A proline set within a helix is the landmark of this site on a bacterial antibiotic biosynthesis monooxygenase. Its ring offers a small nonpolar ridge among charged and polar neighbours. All structures and outcomes here are computed predictions, and none comes from an assay.

The target: MLAVLFEVTVATPHRQRYLDLAALLRPQLDTIPGFISIKRFQSLTDSNRVLSLSWWENEHAISQWRQFEAHRMAQSEGKAQLFDGYRIHICEVVRQHEFQRSTRSEPAS

The starting nanobody: EVQLVESGGGQVETGGSLRLSCQASGSTFSKYVMAWFRQRPGKEREFVATIGPKGGTATYGSSVKGRFTISRDNAKSTVYLQMNSLKPEDTAVYYCYALSLSSPSWGQGTQVTVSS

Modelled complex:
């Protein structure tokens, strides 16, 4: 099982375009054998920084997605106009531990 | 290329429902991620909902989540948007959208007007 850590710096004027592109492409991920899940996180200390965390069975699945994503980015003038910077790590899971509480007072939202 | 024609727009009272349809022709429909966008008066076009080629994953804009449902019927080459609990701020032109590797395709749009 592999994790992809995609950190992007997206200035405020371009943020909605990034989120719209991500939302538009999200259902295509279900067509990639070996895709498990994806979530995005906003940095608490830098409003221009977003982490995209995705989980994959193998590198072949990751490669298929990156090829498709590269085609879409080229068509949208995306990375040259959208990001101020990015960094990607592809990581193997060395160890895993989990806890989930089954019941708690529900948060607002 | 795929051609898209929206229908089902019209006027409805606040709290009402409408179902939009988008008929596709030309290319193989089942290969496309399908989406709905809308353009409210004086605003830029905004994301409403998407659905994967086989109807697996659907995603929604925050302003419509829980109220709108996207679905598709690949045998009929049609994508739907069920809009429930409509509000005046949902008044917009709604566009069907097909995502492809070569270029995206847009429909002509259908007007939805929600009266108070």
């Amino acid at each position: 099982m592999l994790a992809v850590l995609f950190e992007v710096t997206v200035a405020t004027p371009h943020r909605q375009r990034y989120l719209d592109l991500a939302a538009l492409l999200r259902p295509q991920l279900d067509t990639i054998p070996g895709f498990i899940s994806i979530k995005r996180f906003q940095s608490l200390t830098d409003s221009n920084r977003v982490l995209s965390l995705s989980w994959w069975e193998n590198e072949h699945a990751i490669s298929q997605w990156r090829q498709f994503e590269a085609h879409r980015m080229a068509q949208s003038e995306g990375k040259a106009q959208l990001f101020d910077g990015y960094r990607i790590h592809i990581c193997e899971v060395v160890r895993q531990h989990e806890f989930q509480r089954s019941t708690r007072s529900e948060p607002a939202s | 290329e795929v051609q898209l024609v929206e229908s089902g727009g019209g006027q409805v009272e606040t709290g009402g429902s409408l179902r939009l349809s988008c008929q596709a022709s030309g290319s193989t429909f089942s290969k496309y991620v399908m989406a709905w966008f809308r353009q409210r008066p004086g605003k830029e076009r905004e994301f409403v909902a998407t659905i994967g080629p086989k109807g697996g994953t659907a995603t929604y804009g925050s302003s419509v989540k829980g109220r709108f449902t996207i679905s598709r019927d690949n045998a009929k080459s049609t994508v739907y948007l069920q809009m429930n609990s409509l509000k005046p701020e949902d008044t917009a032109v709604y566009y069907c959208y097909a995502l492809s590797l070569s270029s995206p395709s847009w429909g002509q749009g259908t007007q939805v007007t929600v009266s108070s």

Both chains are numbered sequentially, not by an antibody scheme. The target's proline, Pro27, lies under the binder's CDR1 and CDR2, which also reach target residues Arg26, Gln28, Asp30 and Thr31. The binder's framework covers the target's Ala23 and Leu24, and CDR3 meets its Phe68, Arg72 and Gln75. Every edit is in the binder.

## Design 1: positions 33 and 53

V33L/P53G comes out behind the starting design in the prediction. Val33 in CDR1 rests on the target's Pro27 and Gln28, and Pro53 in CDR2 on Thr31. The variant cannot be placed reliably, so one can only suspect that leucine crowds the helix or glycine loosens the loop.

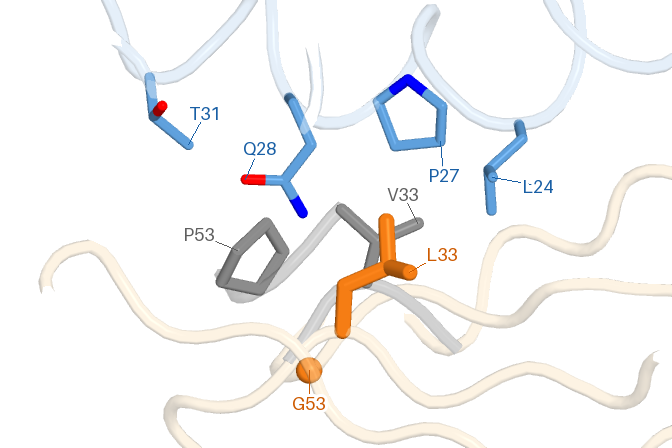
V33L/P53G near the target's Pro27, Gln28 and Thr31, with old side chains gray, new ones orange and target residues blue. Each close-up shows one of several predicted models, with close polar atoms joined by dashes; the text goes by what most predictions agree on, which may be fewer bonds.

## Design 2: position 57

T57N is predicted to diminish binding, and the start remains the working design. Thr57 in CDR2 lies against the target's Arg26 and Pro27 and hydrogen-bonds to Asp30. Asparagine may not combine those jobs, though the modelled complex is too uncertain to tell.

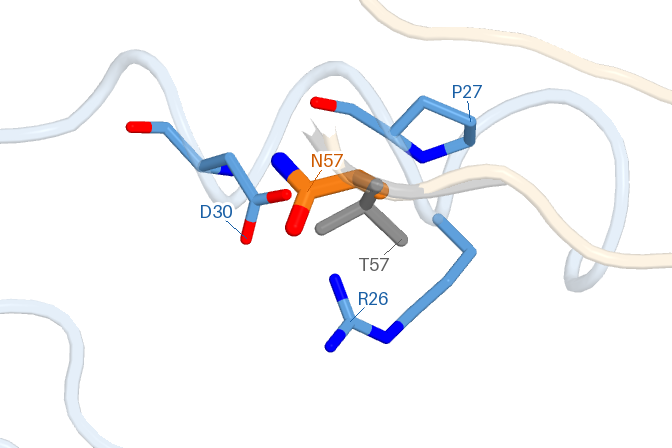
T57N laid onto the earlier pose, beside the target's Arg26, Pro27 and Asp30.

## Design 3: positions 100 and 102

S100T/S102N leaves predicted binding about level and is not kept. In CDR3, position 102 retains its backbone hydrogen bond to the target's Gln75, while Thr100 and Leu101 add backbone bonds to Arg72. These bring no evident gain.

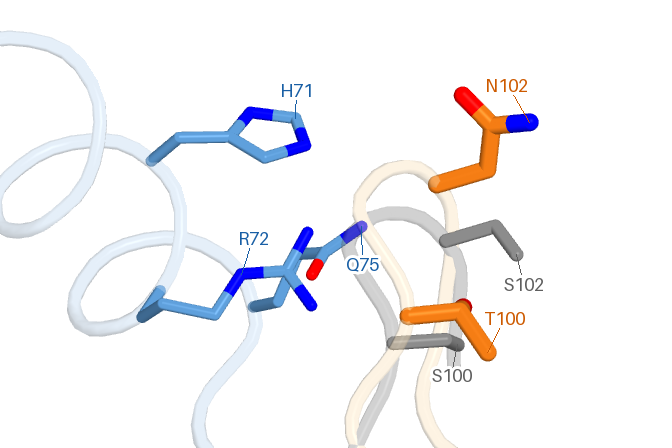
S100T/S102N by the target's His71, Arg72 and Gln75.

## Design 4: positions 50 and 57

T50V/T57Y comes out ahead in the prediction and becomes the working design. Val50 in CDR2 keeps threonine's contacts with the target's Leu24 and Pro27, without a hydroxyl on that nonpolar patch. Tyr57 trades the hydrogen bond to Asp30 for one to Arg26 and lies against both residues. Either edit could be responsible.

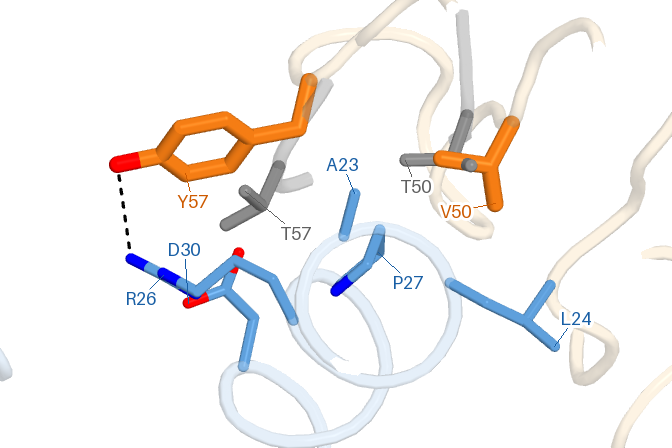
T50V/T57Y against the target's Ala23, Leu24, Arg26, Pro27 and Asp30.

## Design 5: positions 33 and 101

V33T/L101M is predicted to boost binding, and both edits carry forward. Thr33 keeps valine's shape and contacts while adding a hydrogen bond to the target's Gln28. Met101 stays on Phe68, as leucine did, and also reaches Ile32. The backbones of Met101 and Leu99 now bond to Gln28 too, so the gain plausibly comes from satisfying that amide and extending the nonpolar contact.

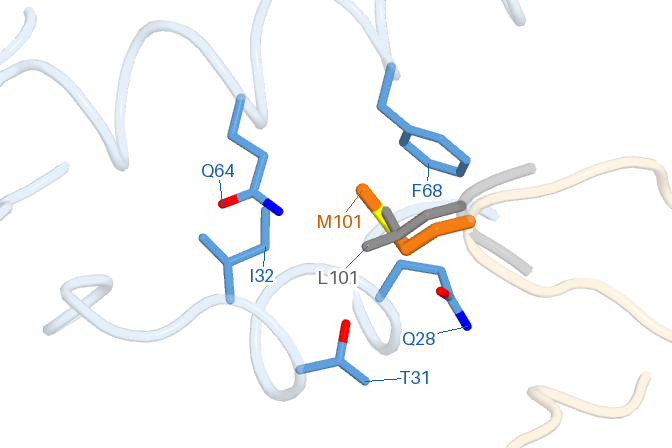
L101M among the target's Gln28, Ile32 and Phe68.

## Design 6: position 104

With P104Q, the design comes out ahead in the prediction and takes over. Pro104 in CDR3 simply leans on the target's Arg72. Glutamine keeps that contact and adds a hydrogen bond, its amide suiting the guanidinium. This apparently outweighs the loss of a backbone bond from the binder's Ser102 to the same arginine.

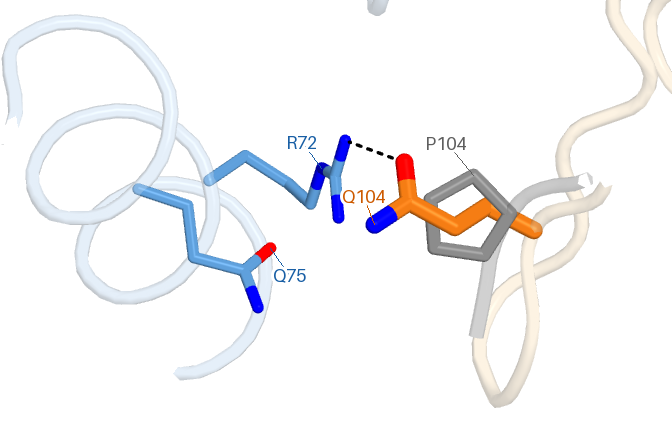
P104Q beside the target's Arg72 and Gln75.

## Design 7: positions 58 and 100

A58I/S100N makes no appreciable difference to the prediction, so the working design stands. Position 58 in CDR2 has no lasting contact either way, and Asn100, like serine, only grazes the target. Tyr57 gains a hydrogen bond to the target's Asp30, while Thr33 and Leu99 lose packing on Gln28.

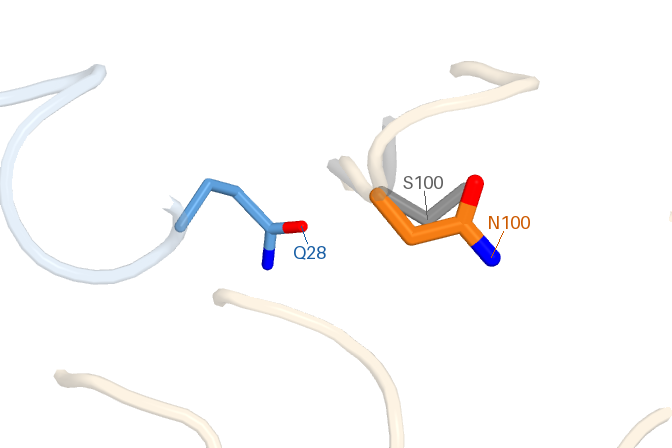
S100N near the target's Gln28.

## Design 8: positions 53, 56 and 100

P53M/G56N/S100N is predicted to boost binding, and all three edits are adopted. Where proline touches only the target's Pro27, the longer Met53 spans Pro27 and Thr31. Asn56 in CDR2 brushes Asp30, and Asn100 stays peripheral. The shifts at Tyr57, Thr33 and Leu99 repeat those of design 7, which makes methionine the likeliest contributor, though it is not tested alone.

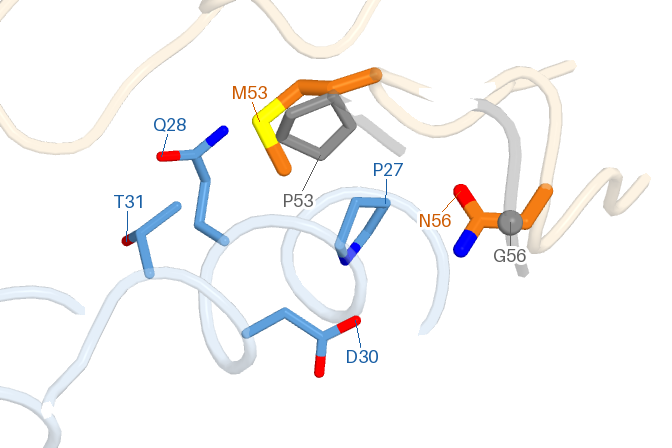
P53M/G56N along the target's Pro27, Asp30 and Thr31.

## Design 9: positions 50 and 101

V50L/M101W falls far behind in the prediction and is dropped. In the working design, Val50 fits against the target's Ala23 and Leu24, and Met101 against Gln28, Ile32 and Phe68. No dependable complex emerges for the variant, perhaps because either larger side chain overfills its space.

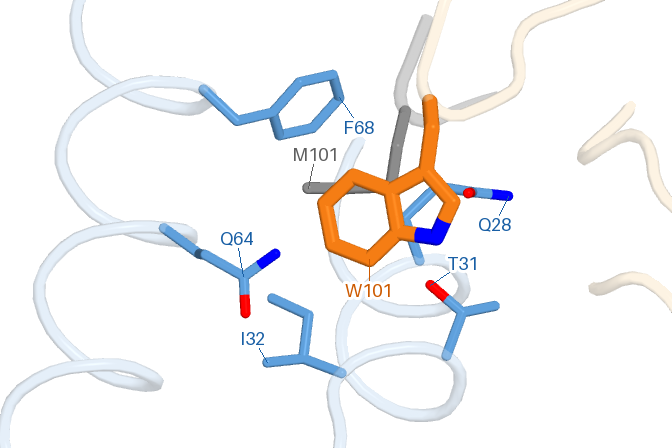
M101W laid onto the earlier pose, among the target's Gln28, Ile32 and Phe68.

## Design 10: positions 56 and 57

N56S/Y57R comes out about even in the prediction and is not adopted. Ser56 gives up a marginal contact. Arg57 covers the target's Arg26, Pro27 and Asp30 as tyrosine does, and forms a salt bridge to Asp30. It also puts positive charge beside Arg26, which may cancel the benefit.

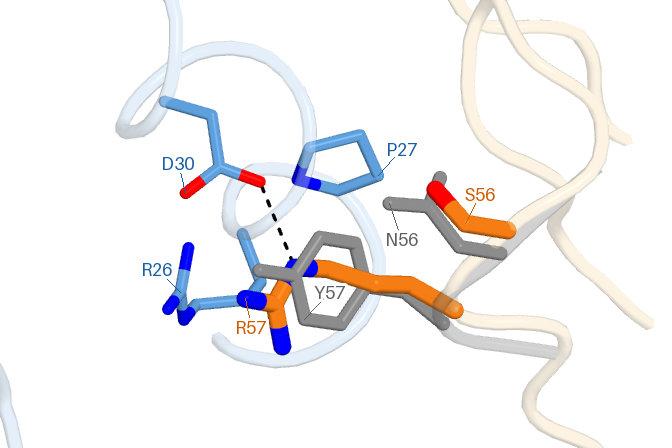
N56S/Y57R by the target's Arg26, Pro27 and Asp30.

## Design 11: positions 50 and 100

V50I/N100T is predicted to diminish binding sharply and is discarded. Ile50 still touches the target's Ala23 and Leu24, but the binder's Phe37 loses Leu24 and Tyr57 lets go of Asp30. Thr100 remains marginal, so the likelier cause is isoleucine's extra carbon wedging the surfaces apart.

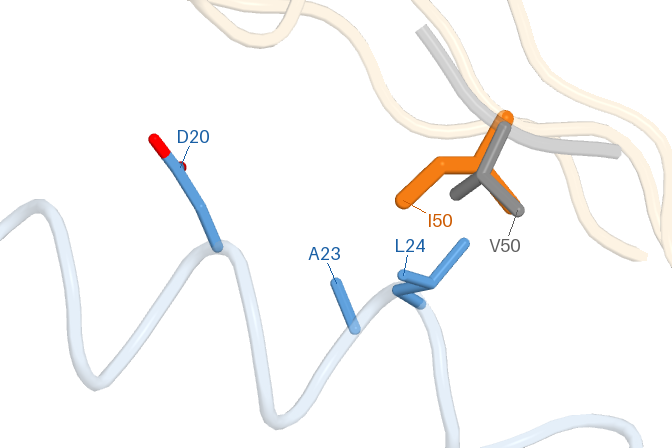
V50I against the target's Asp20, Ala23 and Leu24.

## Design 12: positions 53 and 104

M53P/Q104P lands well behind the working design in the prediction, so neither reversion is kept. Pro53 only skims the target's Pro27 and Thr31, and Pro104 cannot hydrogen-bond to Arg72. The bonds from Tyr57 to Asp30 and from Met101 to Gln28 also vanish, suggesting that the loops settle less well.

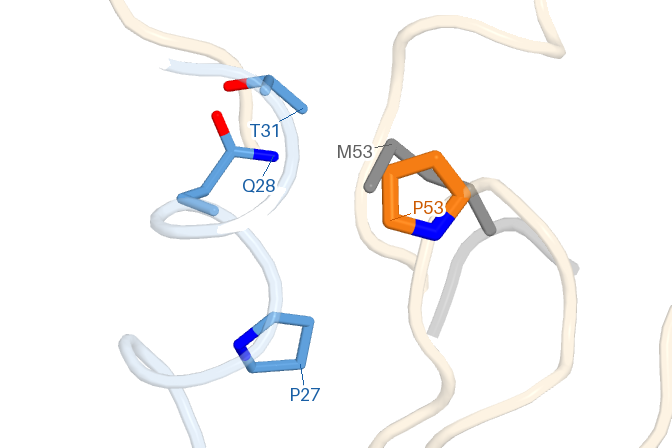
M53P beside the target's Pro27, Gln28 and Thr31.

## Design 13: position 58

A58I alone leaves predicted binding essentially unchanged, and alanine stays. Neither side chain holds a contact with the target. The binder's Met101 picks up the target's Trp65, to no evident effect.

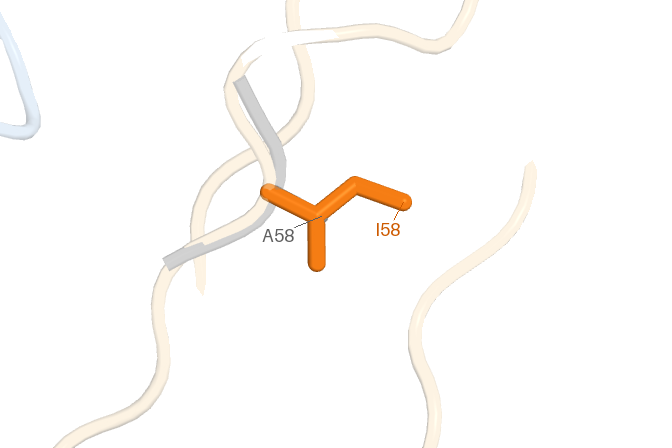
A58I, with no target residue close enough to draw.

## Design 14: positions 57, 97 and 99

Y57F/Y97F/L99M comes out behind in the prediction and is set aside. Lacking the hydroxyl, Phe57 loses the hydrogen bonds to the target's Arg26 and Asp30 and hardly makes contact. Phe97 in CDR3 keeps Leu24 but loses tyrosine's bond to Arg72. Met99 shifts from Phe68 and Arg72 to Leu24 and Leu25. The missing hydroxyls are plausible causes, but that shift may matter too.

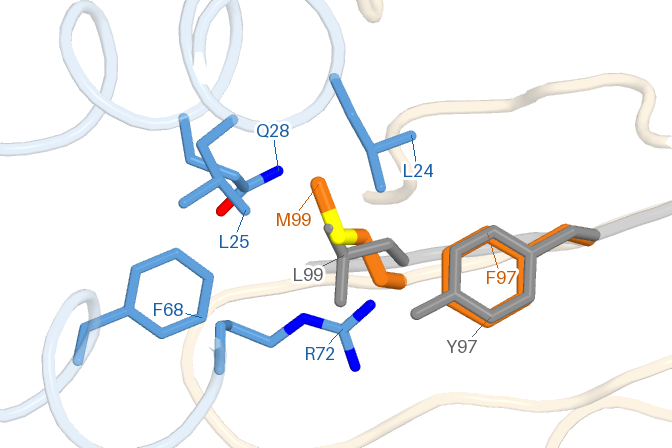
Y97F/L99M among the target's Leu24, Leu25, Phe68 and Arg72.

## Design 15: positions 33, 50 and 101

Restoring the starting residues with T33V/V50T/M101L is predicted to diminish binding greatly, and the working design holds. Val33 cannot hydrogen-bond to the target's Gln28, Thr50 loses Ala23, and Leu101 loses both Ile32 and the backbone bond to Gln28. The unedited Tyr57 also loses its hydrogen bonds, so the disturbance seems to spread across the interface.

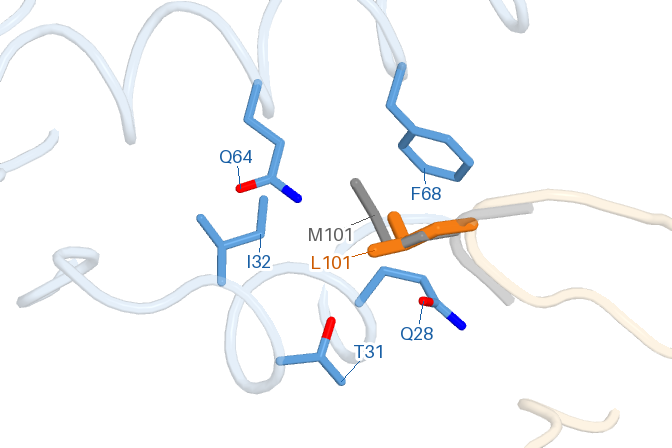
M101L by the target's Gln28, Ile32 and Phe68.

## Design 16: positions 50, 57 and 104

V50M/Y57M/Q104Y comes out behind in the prediction and is not kept. Met50 touches the target's Leu24 and Pro27 but leaves Ala23. Met57 lies on Arg26 and Pro27 without hydrogen bonds, and Tyr104 rests on Arg72 and Gln75 without glutamine's bond. Packing alone seems a poor substitute beside these charged residues.

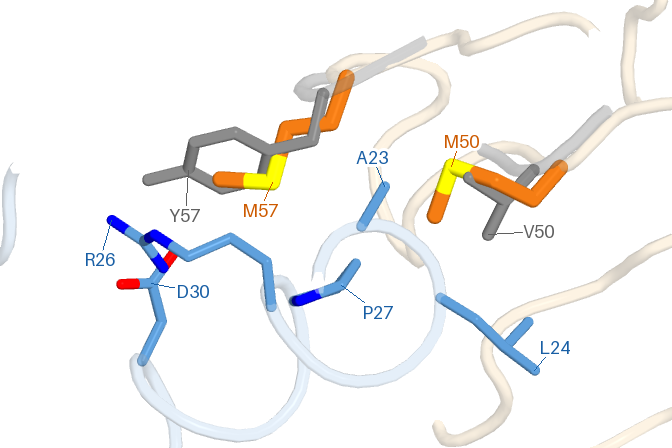
V50M/Y57M against the target's Ala23, Leu24, Arg26, Pro27 and Asp30.

## What this target wants

Design 8 is the best overall, far ahead of the start in predicted binding and with a confidently modelled interface. It carries V33T/T50V/P53M/G56N/T57Y/S100N/L101M/P104Q.

Its sequence: EVQLVESGGGQVETGGSLRLSCQASGSTFSKYTMAWFRQRPGKEREFVAVIGMKGNYATYGSSVKGRFTISRDNAKSTVYLQMNSLKPEDTAVYYCYALNMSSQSWGQGTQVTVSS

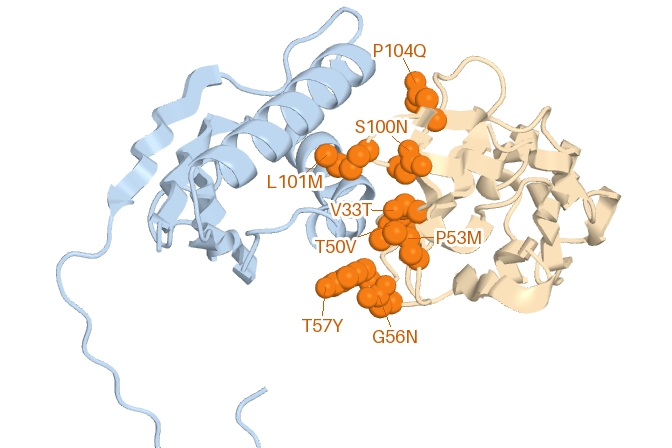
The final complex, with the target pale blue, the binder pale orange and side chains that differ from the start as orange spheres.

The predictions favor close-fitting nonpolar side chains on the target's nonpolar patches. Val50, with the binder's Phe37 and Tyr97, covers the area around Ala23 and Leu24. Flexible methionines suit binder position 53, over Pro27 and Thr31, and position 101, against Ile32 and Phe68, while Leu99 rests on Phe68 and Arg72.

For the target's polar groups, they favor hydrogen-bonding partners: Thr33 and the CDR3 backbone for Gln28, Tyr57 for Arg26 and Asp30, and Tyr97 and Gln104 for Arg72. Arginine appears tolerable at binder position 57, and positions 56, 58 and 100 make little contact.

They weigh against asparagine at 57, proline at 104, anything larger than valine at 50, extra bulk at 33 or 101, and removing the polar groups that face the target's arginines. Only the first two rest on single edits; the rest are inferred from edits made together.